# Fitting an antibody to a helix-and-loop site on an Hpt domain

This site, on an Hpt domain-containing protein from Hyphomicrobiales, posed a mixed chemical problem. Its helices offered greasy side chains near charged ones, while a short loop exposed backbone groups that would need hydrogen-bond partners if buried. All structures and binding effects described here came from computation, not experiment.

Target sequence: MLIHASFGAPELSSRIGDRHLAEEEHMAKNSAPAIPADETAPVDLAHLHRYTLGNAALDKEVLDLFRQTAPGYLDGLRSADESKAWVEAAHALKGSARAIGAWKVGLIAERLERLPGGPAGVEKPGLIEELAAALAVVDRFIAVLPAPD

Starting antibody Fv: VH: DVQLQESGPSLVKPSQTLSLTCSVTGDSIEFDSWSWIRKFPGNRLEYMGYVLFMGLTYYNPSLKSRISITRDTSKNQYYLDLNSVTTEDTATYYCANNYDGYWGQGTLVTVSA VL: DIVLTQSPATLSVTPGNSVSLSCRASQSVINILHWYQQKSHESPRLLIKAASTRESGIPSRFSGSGSGTDFTLSINSVETEDFGMYFCQQSYEAPVTFGGGTKLEIK

Predicted starting complex, target first:
């Protein structure tokens, strides 16, 4: 379960579940993180493990499914020329990324979902390249994860 | 805020299939983790299984040959089917959102001839 | 499966007094141990997650402590609305399991 921090650090964002800003636990007693939370890692494995309710085999299945489906969402964003297709692809990627704890991908997907002008937005090419880079980092991170237990 | 409500029959005969629906309002079920839990007479709780995004499921091994959990994201509902029930399946059945810890009100199902 | 053993099974208390409820796991769950309250005819309500983190809206008289295998829910100055069942739950390792519960009742 240990996370090697390679990079793509997101801004600190709201986190669901465990303590936000919990790394400032210097005053907390009897309070230790159960599974290390690393918001700078490409995938927050503590969050993923909570999502699967402690099922290490399912952690792997969820990660494999993300690797299989995320490229299609990216391709959908690249090829969309209508707002409906654009929002659907961004929304699906955002939701999938947040489910597994890929917070940076989720943030970029949210920015794409809300992009002024959508598929015609002036910031689209830059955000798409940011997204592609973040997804590549996640893919490599998953590929080198040790086998469960 | 998220609300969950169980619905289905309150009485099922032995050997039949118990089928329940959980209706969810206040958020989409598409990406979260959604479970079925039951409470037996005598207050023993058993975690039955859950469904998550893309329809992936986990079933408690004690029930694996009898249980099926499915979902319909267009209706924002998910379902429990428990096959070949016996009187030992008499319990209050709850649906629950795992991450935020919200539970439905529960529905008592009695298995009796 | 990880077995959670709660003790005592029943705890009788006069309102105003303080109590502690125990949950012991058959193997370490680190701190991935949660506490629920269930009153008659109600659904369970999450009180404490991750051993010690109080949920929003839960009175400060509730607190949780412990890690590894031994966990405690403390209620300082029990009030009449606190009577009911208390369950611990682990989600560290599938399948998710629950303790047998502690009934808190008026003395």

Residues are numbered sequentially along each chain, not by an antibody scheme. Each step modified the template, meaning the best design up to that point.

## 1. Heavy-chain Y99F

With heavy-chain Y99F, the design ranked higher and became the template. In CDR-H3, the tyrosine had touched target I16 and H47 and hydrogen-bonded to R50. Phenylalanine lay against target H47, R50 and Y51, and as the pose shifted, heavy-chain F53 reached target A99. The hydroxyl was apparently dispensable, perhaps because a plain ring is easier to bury.

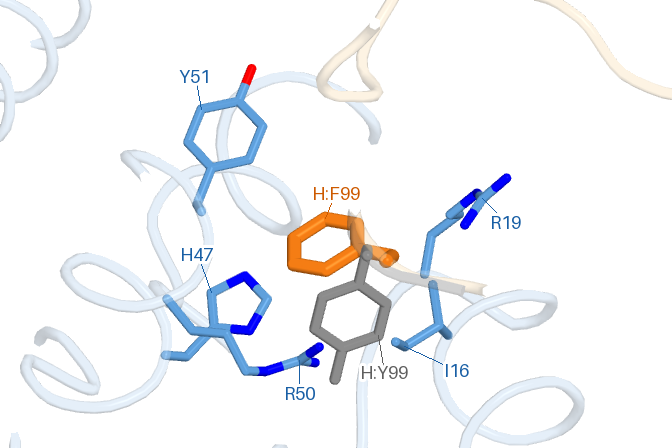
Heavy-chain Y99F, with the old side chain in gray, the new in orange, and target residues including H47, R50 and Y51 in blue. These views use one predicted model apiece and draw its polar contacts as dashes; the description keeps to bonds found in a majority of the models.

## 2. Light-chain A94H

Light-chain A94H was predicted to bind much more weakly and was discarded. This CDR-L3 alanine had rested on target N55 and shared a backbone hydrogen bond with G54. Histidine bonded instead to the backbone of target T52 and L53. The G54 bond disappeared, as did the one from light-chain Y92 to target H49, suggesting that the larger ring disturbed the fit against the loop.

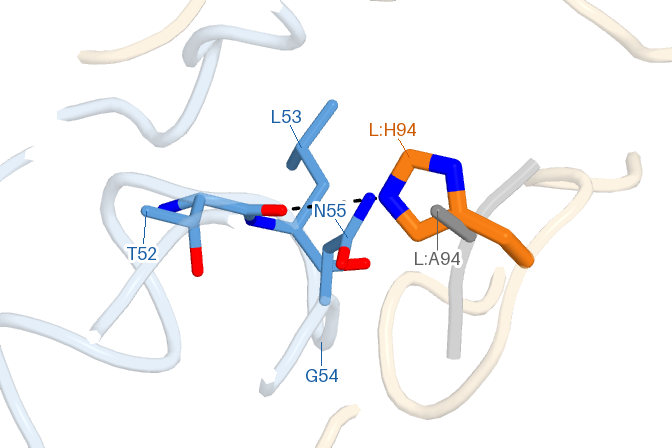
Light-chain A94H beside target T52, L53, G54 and N55.

## 3. Heavy-chain F31W and M54F, light-chain I32F and K49E

Together, heavy-chain F31W and M54F and light-chain I32F and K49E gave a design expected to be a stronger binder. All four were carried forward.

In CDR-H1, W31 kept the backbone hydrogen bond to target Y51 and the contacts with A92, G95 and S96, though not H91. In CDR-H2, F54 covered target L65 and T69, as methionine had. The light-chain positions had lacked steady contacts, but now F32 in CDR-L1 met target A46 and H49, and framework E49 formed a salt bridge with target R50. Heavy-chain S33 also gained a hydrogen bond to the target Y51 backbone. Added aromatic surface and complementary charge were plausible contributors, but no single substitution could be credited.

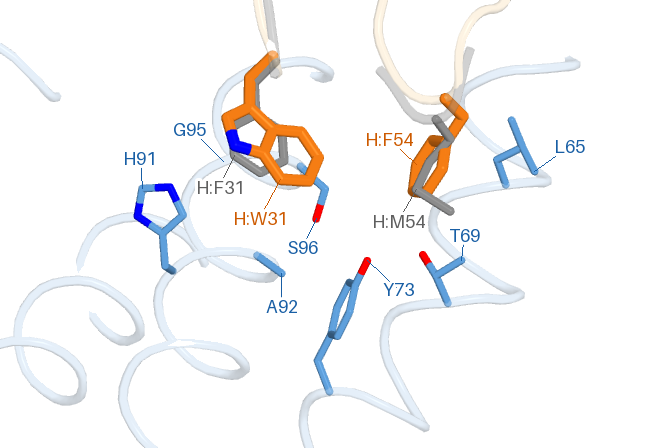
Heavy-chain F31W and M54F with target residues including L65, T69, A92, G95 and S96.

## 4. Light-chain A94H

Tried on the updated template, light-chain A94H again ranked far lower and was dropped. Histidine touched target L53 and N55 but lost alanine's backbone bond to G54. Light-chain S91 lost its own bond to that glycine too. The repeat supported the inference that bulk here interfered with close backbone pairing.

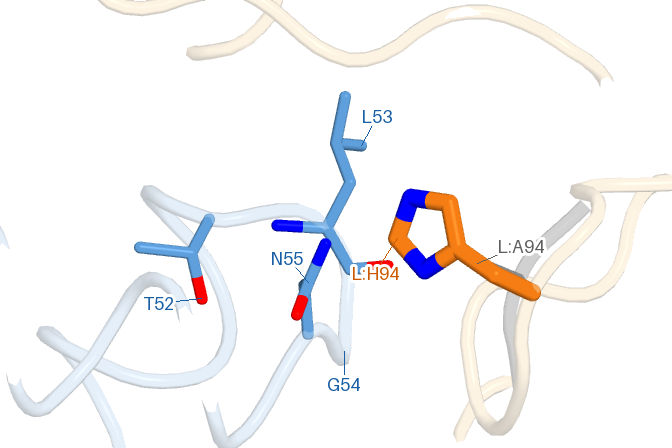
Light-chain A94H near target L53, G54 and N55.

## 5. Heavy-chain S33T

Heavy-chain S33T was predicted to bind more tightly, making it the new template. Serine had leaned on target Y51 and hydrogen-bonded to its backbone. Threonine preserved that bond and packed against target L53 instead, although heavy-chain Y50 slipped off target L58. The extra methyl group probably added a nonpolar contact without sacrificing the hydroxyl.

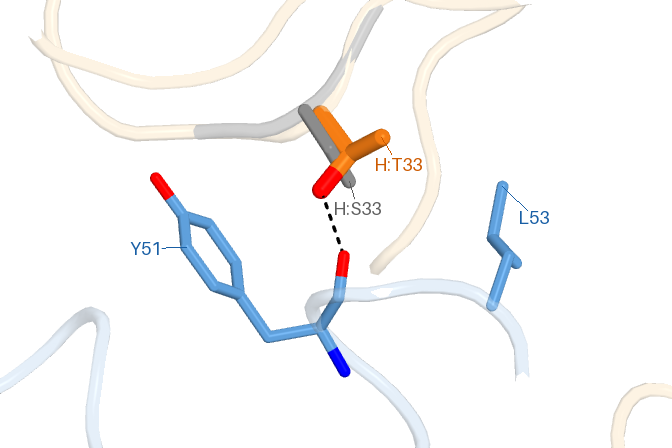
Heavy-chain S33T with target Y51 and L53.

## 6. Heavy-chain W31Y, light-chain I30N, F32K and Y92K

Combining heavy-chain W31Y with light-chain I30N, F32K and Y92K produced what was expected to be a much weaker binder, so the template stayed. Heavy-chain Y31 retained only target G95 from tryptophan's contacts, losing the backbone bond to Y51. On the light chain, K32 gave up target A46, H49 and R50, while K92 merely grazed H49, to which tyrosine's backbone had bonded. Position 30 had no steady contact either way. Lysines may have been poorly suited to the neighborhood of target R50, but the causes could not be separated.

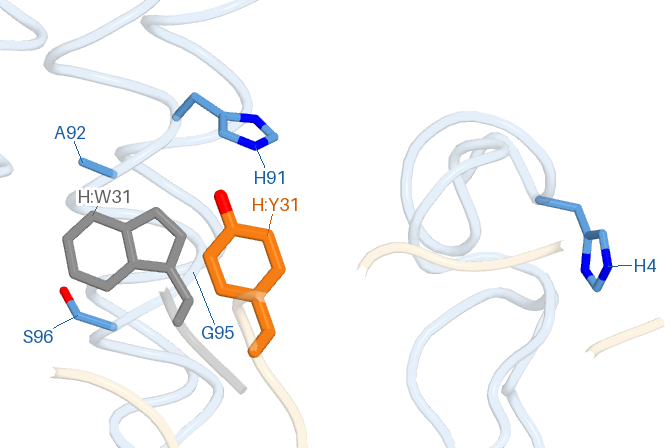
Heavy-chain W31Y near target H91, A92, G95 and S96.

## 7. Light-chain E55D

Light-chain E55D left the ranking about the same and was not kept. The CDR-L2 glutamate had only brushed target R15, and the shorter aspartate made no steady contact. Such a marginal interaction probably offered little to lose.

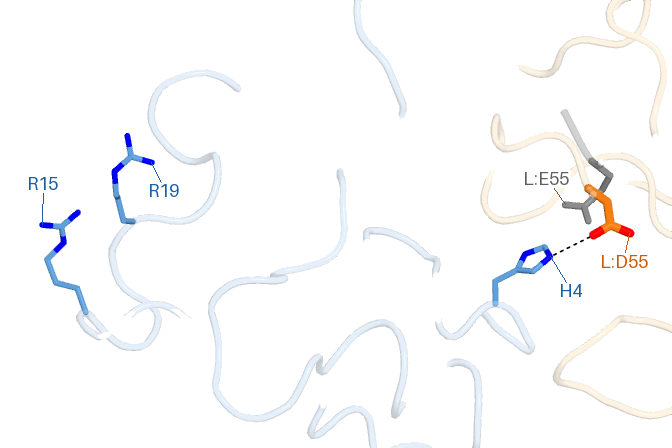
Light-chain E55D with target H4, R15 and R19.

## 8. Heavy-chain W31Q and D32Q, light-chain S28M and S52Y

The design carrying heavy-chain W31Q and D32Q with light-chain S28M and S52Y ranked far lower and was set aside. Heavy-chain Q31 only skimmed target F7 and G95, replacing tryptophan's packing and its bond to Y51. Heavy-chain F53 also came away from target V62, L65 and I100. The other substituted positions made faint contacts at most, before or after. Loss of the indole ring was therefore the likeliest cause, though it was not isolated.

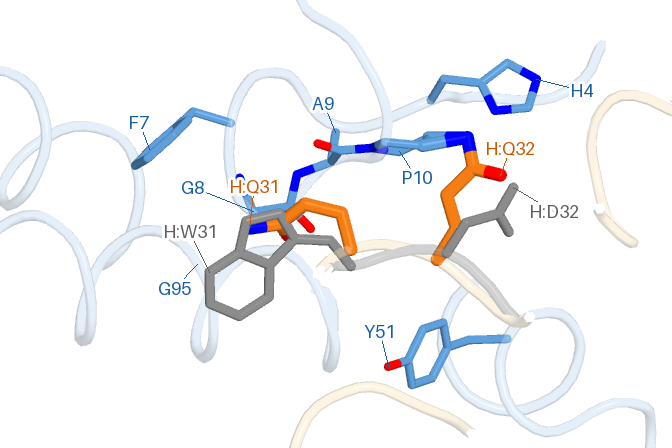
Heavy-chain W31Q and D32Q near target H4, F7, Y51 and G95.

## 9. Light-chain N31R

Predicted binding was essentially unchanged by light-chain N31R, and asparagine remained. It had no steady target partner, and the longer arginine only just reached target M27. This CDR-L1 position seemed too peripheral for the added charge to matter.

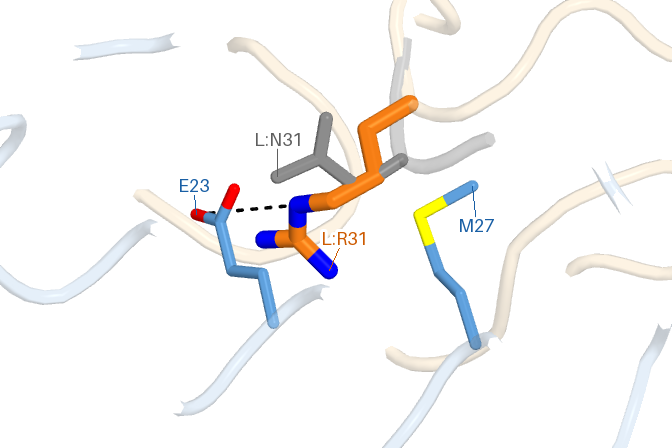
Light-chain N31R with target E23 and M27.

## 10. Heavy-chain G26V, S35K, Y50H and L52N

Heavy-chain G26V, S35K, Y50H and L52N were together predicted to bind far more weakly, and none was retained. In CDR-H2, H50 still touched target L53 but lost tyrosine's packing and backbone-directed hydrogen bond at target T52. Heavy-chain N52 kept target Y51 but let go of L58. Heavy-chain K35 pressed on target L53, which serine had scarcely reached, while V26 lost glycine's faint contact with target M1. Putting polar or charged groups beside these leucines may have been costly, although the blame could not be divided.

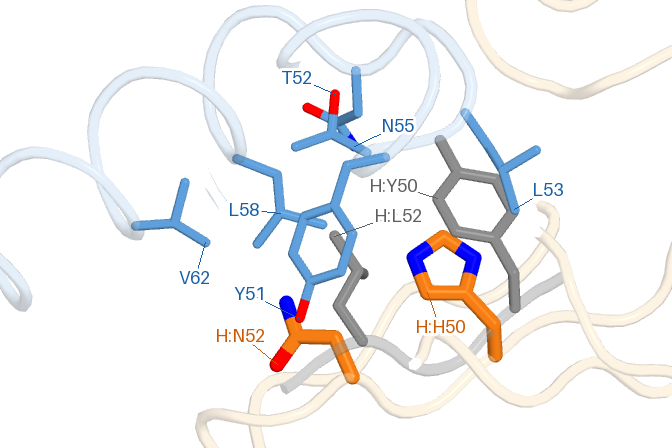
Heavy-chain Y50H and L52N among target residues including Y51, T52, L53 and L58.

## 11. Light-chain A94S

Light-chain A94S ranked about level with the template, which kept its alanine. Serine preserved the backbone bond to target G54 and the packing on N55, and added a hydrogen bond to N55. That bond may only have repaid the cost of taking a hydroxyl out of water. Set beside histidine, serine suggested that small size mattered more here than polarity.

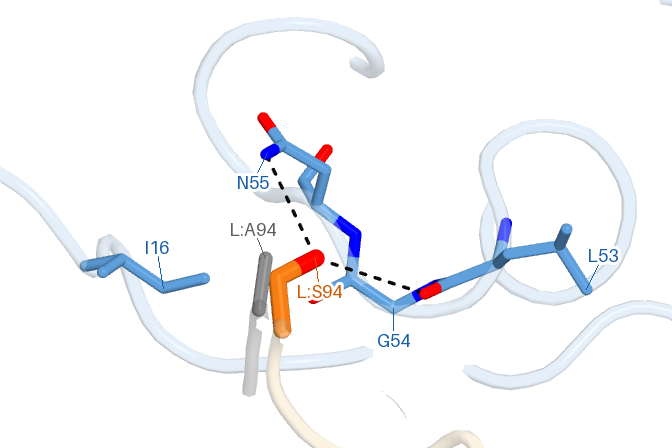
Light-chain A94S beside target L53, G54 and N55.

## 12. Light-chain F32W

Light-chain F32W was expected to be neither a stronger nor a weaker binder and was not adopted. Tryptophan kept phenylalanine's contacts with target A46, H49 and R50, reached A32 and I35, and hydrogen-bonded to the P33 backbone. Elsewhere, bonds to target R50 were gained, but heavy-chain L56 left target E61 and light-chain S91 left target L53. Gains and losses may have cancelled, so a wider footprint was no guarantee of improvement.

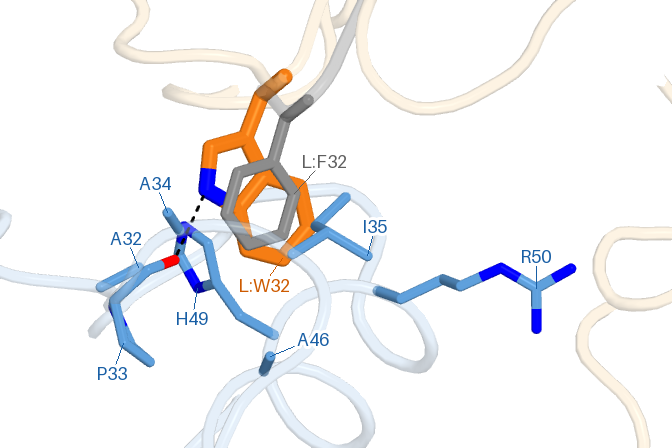
Light-chain F32W with target residues including P33, I35, A46, H49 and R50.

## 13. Heavy-chain D27Y and W31S, light-chain S28Q and E49Y

With heavy-chain D27Y and W31S plus light-chain S28Q and E49Y, the design was predicted to bind much more weakly and was rejected. None of the new residues held a steady target contact. Heavy-chain W31's packing and backbone bond vanished, along with light-chain E49's salt bridges to target R19 and R50. The other two positions had made little or no contact. Losing the ring, the charge or both probably explained the drop.

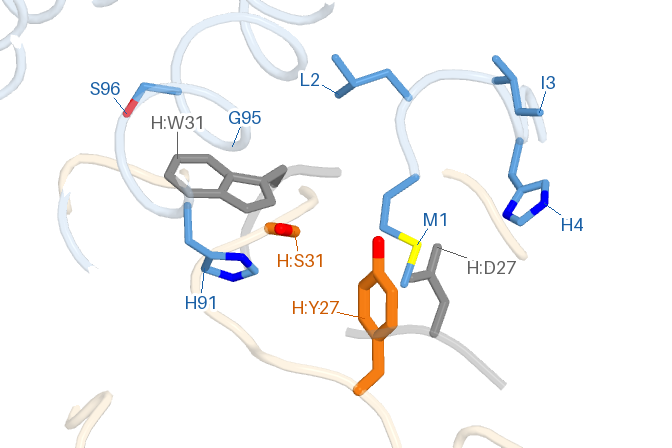
Heavy-chain W31S and D27Y near target residues including L2, H4, G95 and S96.

## 14. Light-chain I30Y

Light-chain I30Y made no appreciable difference to the ranking and was left out. Neither isoleucine nor tyrosine engaged the target steadily, so the added ring presumably had nothing to hold.

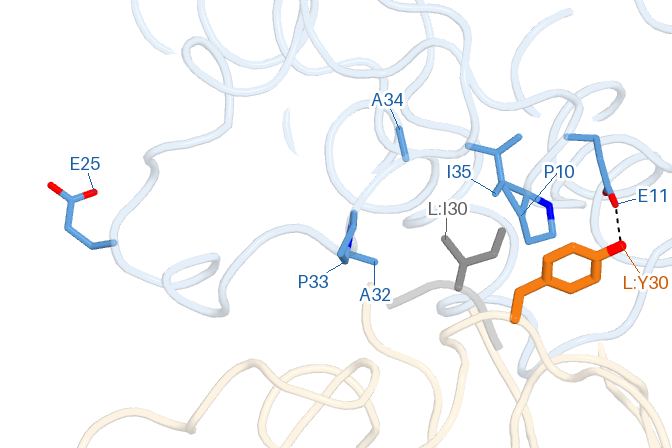
Light-chain I30Y with target residues including A32, P33, A34 and I35.

## 15. Light-chain T53K

Light-chain T53K was predicted to bind about as tightly as the template, which stood unchanged. The CDR-L2 threonine had grazed target A22. Lysine lay along target R15, bringing like charges close, while light-chain F32 lost contact with target R50. The contacts did not clearly explain why this was tolerated.

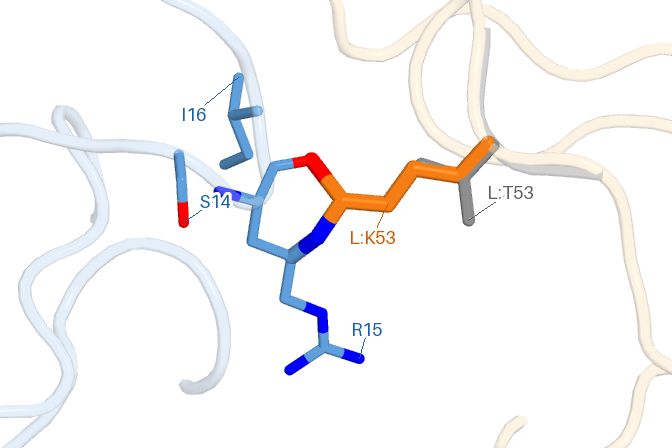
Light-chain T53K beside target S14, R15 and I16.

## What this target wanted from a binder

The best design came from step 5 and carried heavy-chain F31W, S33T, M54F and Y99F with light-chain I32F and K49E. It ranked far higher than the starting antibody, and its interface was predicted with confidence.

Final sequence: VH: DVQLQESGPSLVKPSQTLSLTCSVTGDSIEWDTWSWIRKFPGNRLEYMGYVLFFGLTYYNPSLKSRISITRDTSKNQYYLDLNSVTTEDTATYYCANNFDGYWGQGTLVTVSA VL: DIVLTQSPATLSVTPGNSVSLSCRASQSVINFLHWYQQKSHESPRLLIEAASTRESGIPSRFSGSGSGTDFTLSINSVETEDFGMYFCQQSYEAPVTFGGGTKLEIK

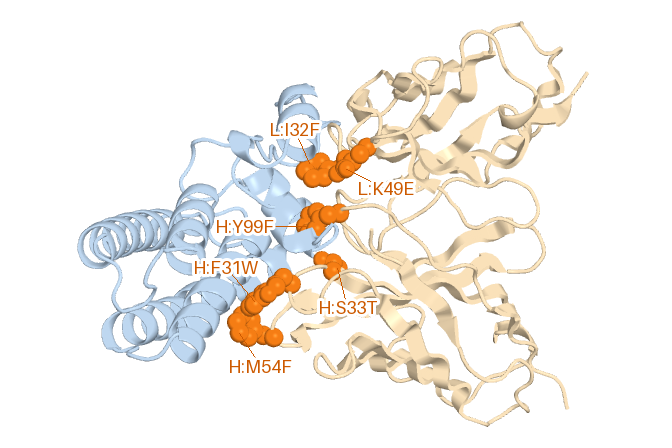
The final complex, with the target in pale blue, the binder in pale orange and side chains differing from the start as orange spheres.

The predictions favored nonpolar packing around hydrogen bonds to the target stretch from H49 to G54. The clearest preferences, from single substitutions, were phenylalanine at heavy-chain 99 beside target Y51, threonine at heavy-chain 33 for its hydroxyl and methyl, and a small residue at light-chain 94 against target G54.

Grouped substitutions gave less certain support to tryptophan at heavy-chain 31 over target A92, G95 and S96, an aromatic ring at light-chain 32, and glutamate at light-chain 49 facing target R19 and R50. Heavy-chain Y50, L52, F53, F54 and L56 supplied a largely hydrophobic cover for target L53, L58, V62 and L65, though none was tested alone.

The predictions disfavored histidine at light-chain 94, and combinations that removed heavy-chain W31 or made the CDR-H2 surface more polar. Single changes at peripheral light-chain positions 30, 31, 53 and 55 brought little, so the modelled gains lay in refining the central contacts while preserving the backbone pairing.